# Nanobody design against a Cytophagales DUF469 protein

The target is a DUF469 domain-containing protein from Cytophagales, possibly represented here by a single domain.

Target sequence: MKDDKEILFRIEFTRKLTEAEQDVAIDSFIDLLETNGLLWGGGGGLTYIMGGLSHKNDDFFNETKVKNLLLRWVNQTPLAASIDFNIDFSD

Starting nanobody: QVQLVESGGGLVQAGDSLTLSCAASGRTSGIAYLGWFRQHPGKEREFVASINVDDDSTYYADSVKGRFTISRDDVKNMVYLQMNSLKPEDTAVYYCAALAYSYTSGTSRVKYYWGQGTQVTVSS

The two are predicted to dock like this:
């Protein structure tokens, strides 16, 4: 098992999106990730996206920088309503 | 937790300028972005402009670039929208927005807080 650094996140949309709106939002999100060397493990639906973000090179991972990138994306994405970081999936 | 109060809206002529102001109060230390959205009649809110509170980086919707300028006063927790060369298409309710940590969700959740809105009407 790799000791990868990772940010867990959940972004809620303002409402249930159409499939076309979801495609646009996801394309925008993926563009952000690719530009910054981030890898996404997760998924979403018409009301949210969620998962974990890591970096191609673990040495370049910076939690504060990644959170700031997500905050910028939420700020510039009118359909995004909120983001929750470091969601605890442990039971 | 964050309260936002807009002012400065009104009725103006096409080509005029107008400045909107927004005062942020309450738990302002957790604010990441301050900005403006607008809502045209019968449409959803759309992004207009924002400013990052850490480094003052600014962001604009394409429809307002070159005409609108966002700025803020860090000491007073004020954000301003200078709107120049106004067009009838700019007619909308303008909302001040703060993207900030939510006290009730702890420190992990960031969400928008909204003002009540101020009407801007640009006549031809």
């Amino acid at each position: 098992m790799k000791d990868d650094k990772e940010i867990l996140f959940r972004i809620e949309f303002t409402r249930k999106l159409t499939e076309a709106e979801q495609d646009v939002a996801i394309d925008s999100f993926i563009d952000l990730l690719e530009t910054n060397g981030l890898l996404w493990g997760g998924g979403g639906g018409l009301t949210y996206i969620m998962g974990g973000l890591s970096h191609k090179n673990d040495d370049f991972f910076n939690e504060t920088k990644v959170k700031n990138l997500l905050l910028r994306w939420v700020n510039q994405t009118p359909l995004a309503a909120s983001i929750d970081f470091n969601i605890d999936f442990s039971d | 937790q964050v309260q936002l109060v807009e002012s400065g809206g009104g009725l103006v002529q096409a080509g005029d300028s107008l400045t909107l102001s927004c005062a942020a109060s309450g738990r302002t230390s957790g604010i990441a972005y301050l900005g403006w959205f607008r809502q045209h009649p019968g449409k959803e809110r759309e992004f207009v402009a924002s400013i990052n509170v850490d480094d003052d980086s600014t962001y604009y919707a394409d429809s307002v670039k070159g005409r609108f300028t966002i700025s803020r006063d860090d000491v007073k927790n004020m954000v301003y929208l200078q709107m120049n060369s106004l067009k009838p298409e700019d007619t909308a309710v303008y909302y001040c927005a703060a993207l900030a940590y939510s006290y009730t969700s702890g420190t992990s959740r960031v969400k928008y807080y909204w003002g009540q809105g101020t009407q801007v009407t640009v006549s031809s």

The site comprised a helix including target Leu71, Arg72 and Asn75, a loop through Pro78, and a strand from Ala81 to Phe85. All structures and binding effects were computed, and none was tested experimentally.

Numbering is sequential along each chain, not by an antibody scheme. Swaps were always in the nanobody, and each variant was compared with the template, the best design up to that point.

## Tyr33→Gly + Lys111→Asn

Tyr33 in CDR1 lay against target Leu71, Arg72 and Asn75, while Lys111 in CDR3 touched target Ser82. Computed binding fell sharply. No reliable pose emerged, possibly because glycine left the helix uncovered.

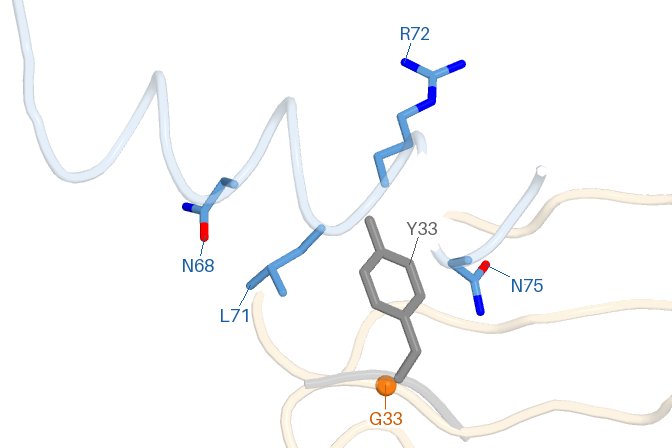
Tyr33→Gly, overlaid on the template's pose, with the old side chain gray, the new residue orange, and target Leu71, Arg72 and Asn75 blue. Dashes in these pictures mark polar contacts in a single prediction; the text counts only contacts that most of the models share.

## Ser50→Asp + Leu99→Met + Tyr101→Asn

Ser50 in CDR2 hydrogen-bonded to target Asn75. In CDR3, Leu99 met target Leu71, Val74 and Asn75, and Tyr101 grazed Phe85. The calculation strongly disfavored this variant. Without a trustworthy pose, no single swap could be blamed.

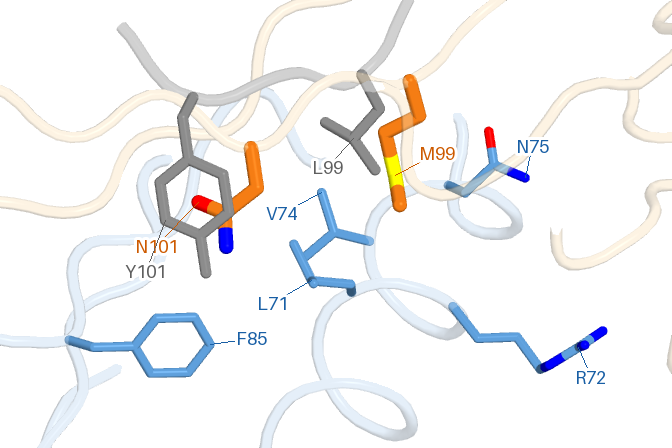
Leu99→Met and Tyr101→Asn near target Leu71, Val74, Asn75 and Phe85.

## Tyr59→Leu + Ser108→Gly

Tyr59 in CDR2 rested on target Arg72 and Gln76. Ser108 in CDR3 hydrogen-bonded to target Asp84 and paired backbones with Phe85. The combination was computed to be highly unfavorable. Its placement was uncertain, though losing the ring or loosening CDR3 could have mattered.

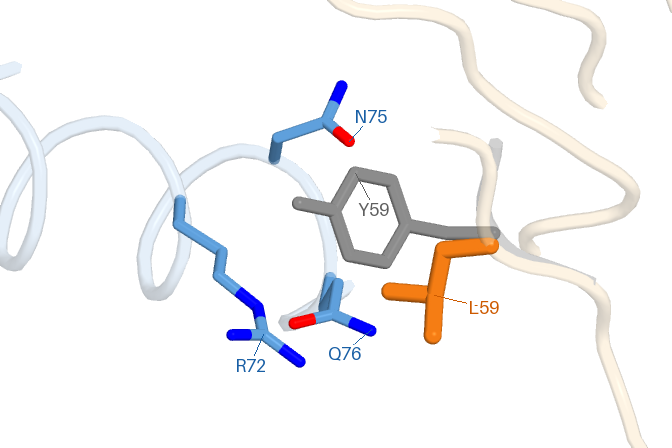
Tyr59→Leu, overlaid on the template's pose, beside target Arg72 and Gln76.

## Tyr33→Thr + Tyr112→Arg

Tyr33 covered the helix, while Tyr112 in CDR3 touched target Ala81 and hydrogen-bonded to the Val74 and Asn75 backbone. Computed binding went far down. Arg112 added bonds to the target backbone at Thr77, Ala80 and Ala81. Thr33, however, only hydrogen-bonded to Asn75, and the lost helix packing may have outweighed those gains.

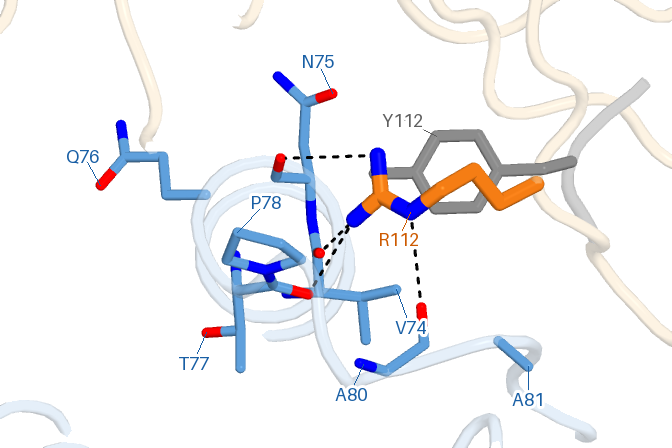
Tyr112→Arg with target Val74, Asn75, Thr77, Ala80 and Ala81.

## Tyr33→Leu + Tyr59→Met + Tyr112→Phe

These tyrosines all contacted the target helix, Tyr112 through hydrogen bonds. The variant was heavily disfavored by the calculation. It had no dependable pose, perhaps because nonpolar replacements suited this partly polar surface poorly.

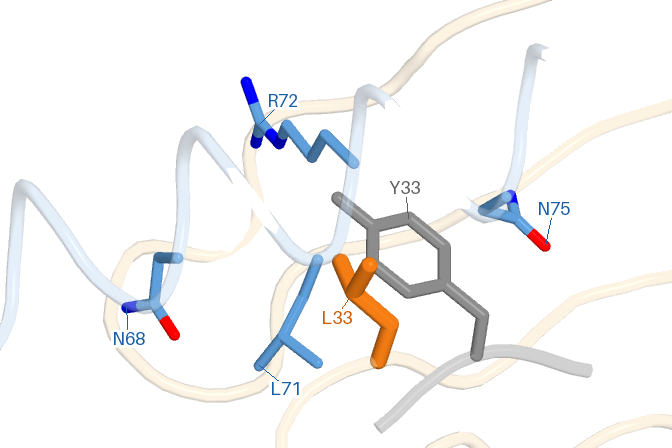
Tyr33→Leu facing target Leu71, Arg72 and Asn75.

## Tyr59→Gly + Tyr101→Pro

Tyr59 leaned on target Arg72 and Gln76, whereas Tyr101 only brushed Phe85. A large drop in computed binding followed. The complex could not be modeled confidently, leaving lost packing and a proline-distorted CDR3 as possible causes.

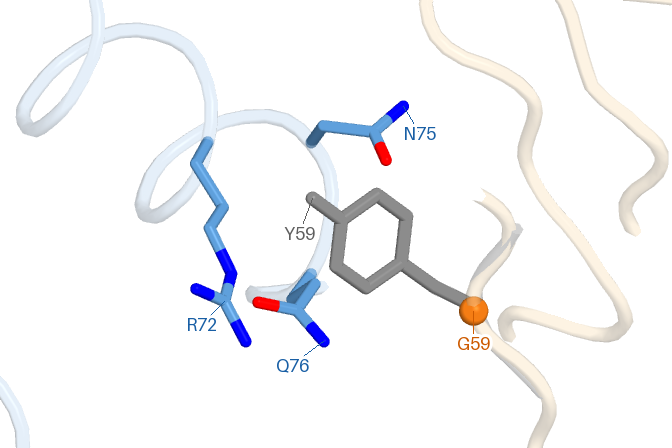
Tyr59→Gly, overlaid on the template's pose, near target Arg72 and Gln76.

## Ser102→Asp + Tyr112→Arg

Ser102 in CDR3 had no persistent target contact, and Tyr112 bonded to the Val74 and Asn75 backbone. Computed binding went up, and this variant became the template.

Asp102 made no steady contact either. Arg112 hydrogen-bonded to the target backbone at Val74, Asn75, Thr77, Ala80 and Ala81. Its guanidinium group probably suited the carbonyls exposed at the helix end, although Asp102 may have helped indirectly. The result also pointed to Thr33 as the earlier Arg112 variant's liability.

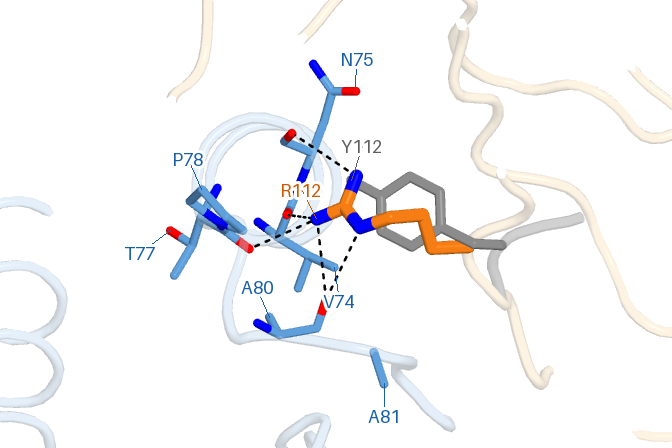
Tyr112→Arg among target Val74, Asn75, Thr77, Ala80 and Ala81.

## Asp102→Ser + Arg112→Ile

Asp102 lacked steady contacts, while Arg112 held the target backbone around the helix end. The pair was computed to be very unfavorable. No credible pose remained. Since the starting design had docked with Ser102, the likely cause was isoleucine, whose side chain cannot hydrogen-bond.

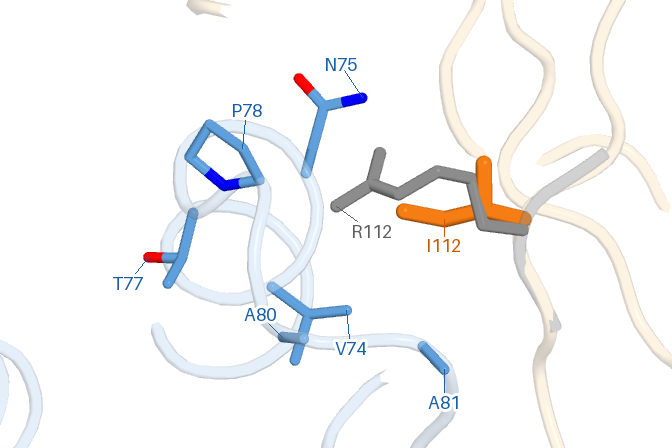
Arg112→Ile near target Val74, Asn75, Thr77 and Ala80.

## Ala32→Leu + Val110→Ala

Ala32 in CDR1 made no lasting target contact. Val110 in CDR3 touched target Leu71 and Ile83 and paired backbones with Ile83. The calculation favored this variant, and both swaps entered the template.

Leu32 now reached Leu71, while Ala110 gave up side-chain packing but kept the backbone bond. The new hydrophobic contact plausibly compensated, though neither swap was tested alone.

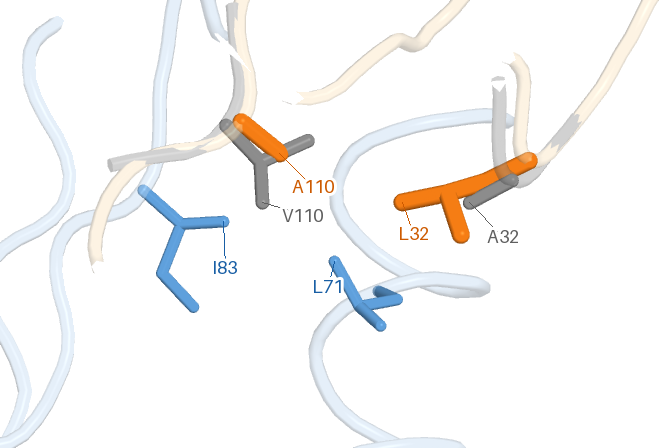
Ala32→Leu and Val110→Ala with target Leu71 and Ile83.

## Tyr33→Lys + Tyr101→Phe

Tyr33 still spanned target Leu71, Arg72 and Asn75, and Tyr101 now skimmed Leu71. Computed binding dropped steeply. The pose was unreliable, but trading a ring for a positive charge near Arg72 seemed more disruptive than removing a peripheral hydroxyl.

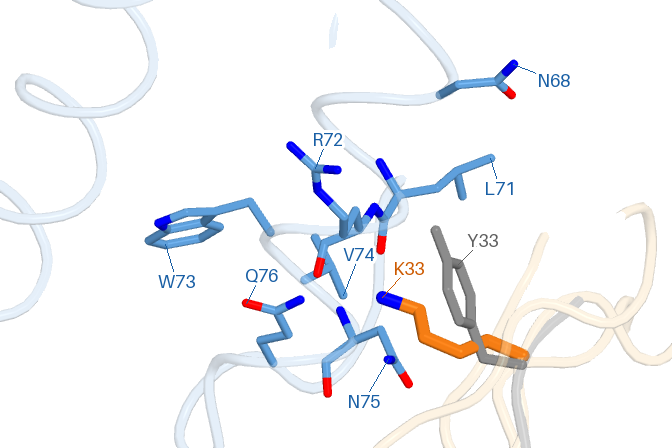
Tyr33→Lys, overlaid on the template's pose, with target Leu71, Arg72 and Asn75.

## Gly30→Ser + Ser108→Glu + Lys111→Glu

Gly30 in CDR1 had no steady contact, Ser108 paired backbones with target Phe85, and Lys111 lightly touched Ala81 and Ser82. This set was computed to be favorable and was carried forward.

Glu108 kept the backbone bond, packed against Phe85 and formed a salt bridge with target Lys67. Ser30 and Glu111 gained no contacts, making Glu108 the likeliest contributor.

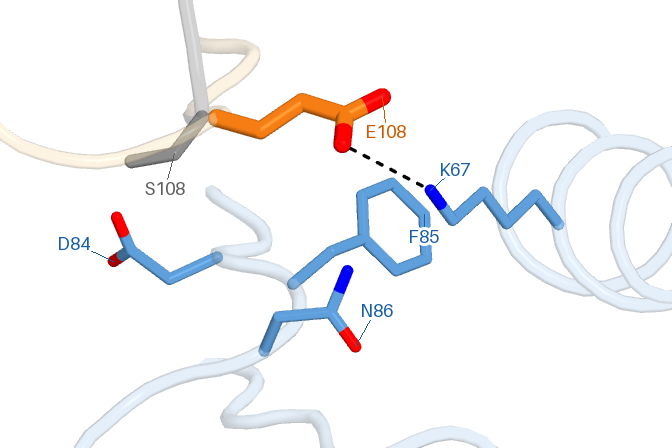
Ser108→Glu beside target Lys67 and Phe85.

## Tyr33→Arg + Arg109→Leu

Tyr33 lay along the helix, and Arg109 in CDR3 made a salt bridge with target Asp84 and a hydrogen bond to Ser82. The calculation came out strongly against the pair.

Arg33 bonded to target Asn68 and touched Asn75 but left Leu71 and Arg72. Leu109 merely rested on Asp84, and nanobody Ser50 lost its bond to Asn75. Weaker contacts with both helix and strand probably contributed.

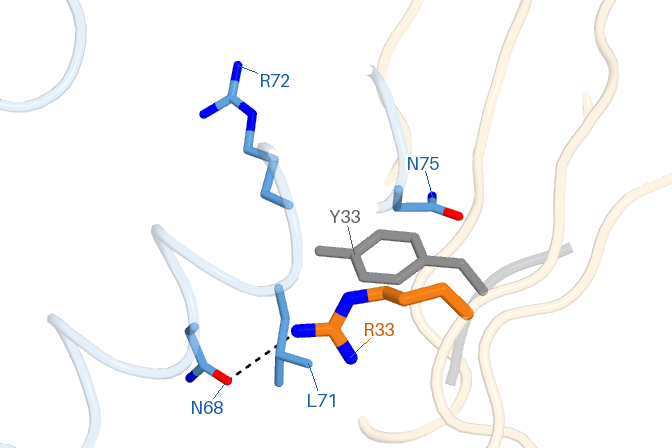
Tyr33→Arg with target Asn68, Leu71, Arg72 and Asn75.

## Tyr33→Trp + Glu108→Asp

Tyr33 contacted target Leu71, Arg72 and Asn75, while Glu108 engaged Lys67 and Phe85. Computed binding went down. Asp108 preserved the glutamate's contacts, but Trp33 lost Leu71, suggesting that the larger ring fitted the helix less well.

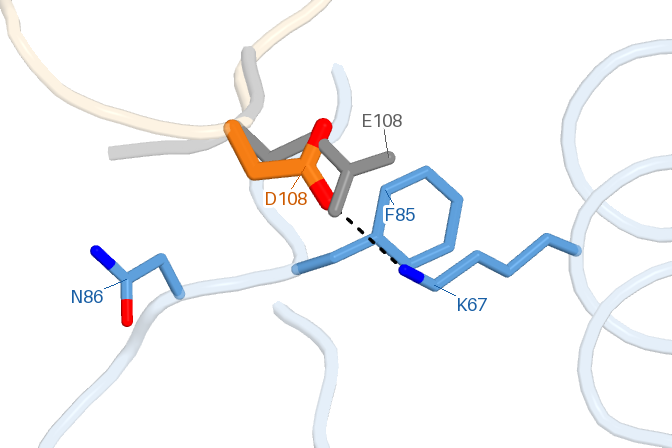
Glu108→Asp next to target Lys67 and Phe85.

## Ser50→Asp + Ala110→Leu

Ser50 hydrogen-bonded to target Asn75, and Ala110 made only its backbone bond to Ile83. Computed binding was essentially unchanged, so the template stayed.

Asp50 added a salt bridge to target Arg72 and a hydrogen bond to Gln76. Leu110 packed against Leu71 and Ile83, while nanobody Leu99 lost Leu71. That loss, or the cost of burying a charge, may have offset the gains.

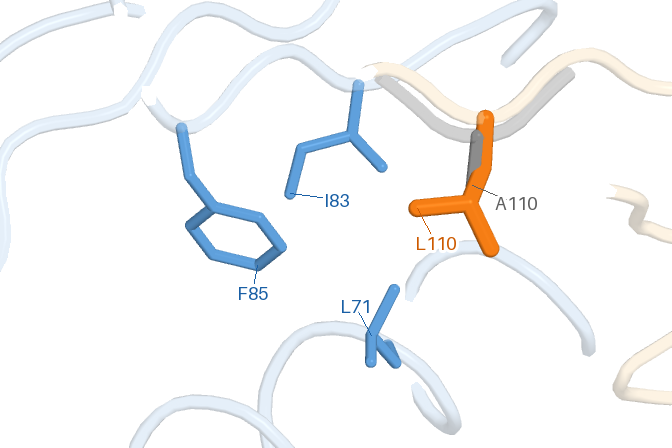
Ala110→Leu with target Leu71, Ile83 and Phe85.

## Ser50→Leu + Ala110→Tyr

Ser50 and Ala110 again started from their bonds to target Asn75 and Ile83. This variant was disfavored by the calculation.

Leu50 touched Asn75 without hydrogen-bonding. Tyr110 reached Leu71, Ile83 and Phe85, but nanobody Tyr33 and Leu99 both lost Leu71, suggesting that the bulky ring crowded them out.

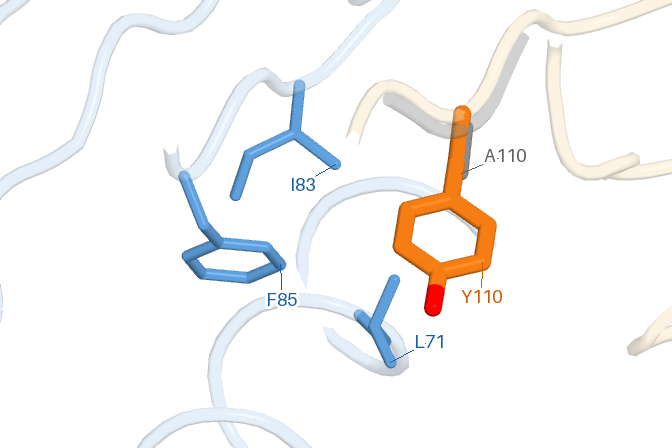
Ala110→Tyr with target Leu71, Ile83 and Phe85.

## Glu108→Ile + Arg112→Ile

Glu108 formed the salt bridge with target Lys67, and Arg112 bonded around the helix end. Computed binding declined greatly.

Both isoleucines kept their backbone pairing with the strand, but the salt bridge and the arginine's side-chain hydrogen bonds disappeared. Backbone pairing apparently could not make up for them.

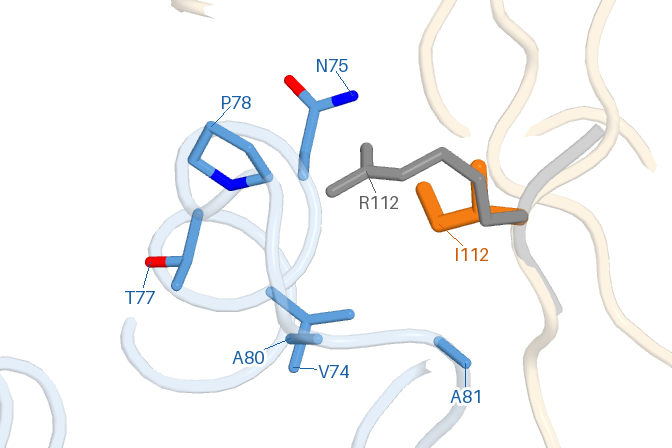
Arg112→Ile among target Val74, Asn75, Thr77, Ala80 and Ala81.

## What the predictions favored

The best design carried Gly30→Ser + Ala32→Leu + Ser102→Asp + Ser108→Glu + Val110→Ala + Lys111→Glu + Tyr112→Arg. Its computed binding was far above that of the starting nanobody, and its interface was modeled with confidence.

Final nanobody: QVQLVESGGGLVQAGDSLTLSCAASGRTSSILYLGWFRQHPGKEREFVASINVDDDSTYYADSVKGRFTISRDDVKNMVYLQMNSLKPEDTAVYYCAALAYDYTSGTERAERYWGQGTQVTVSS

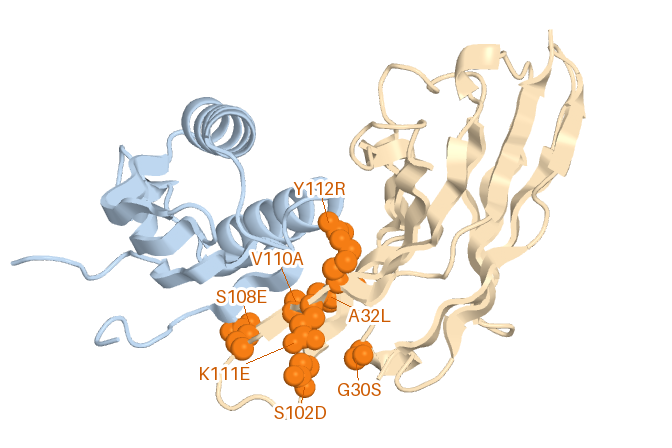
The final complex, with the target pale blue, the nanobody pale orange and the changed side chains as orange spheres.

On the helix, the predictions favored nanobody Leu32, Tyr33 and Leu99 around target Leu71, a hydrogen-bonding residue at position 50 facing Asn75, and Tyr59 against Arg72. At the helix end, they favored arginine at position 112, donating hydrogen bonds to the target backbone. Along the strand, they favored CDR3 backbone pairing, with an acid at 108 for target Lys67 and Arg109 for Asp84. Alanine sufficed at 110, and leucine was tolerated alongside Asp50.

Because swaps always came in groups, these assignments remained inferences. The calculations argued against replacing Tyr33 or Tyr59, crowding position 110 with an aromatic ring, or putting nonpolar side chains at 50, 108, 109 and 112.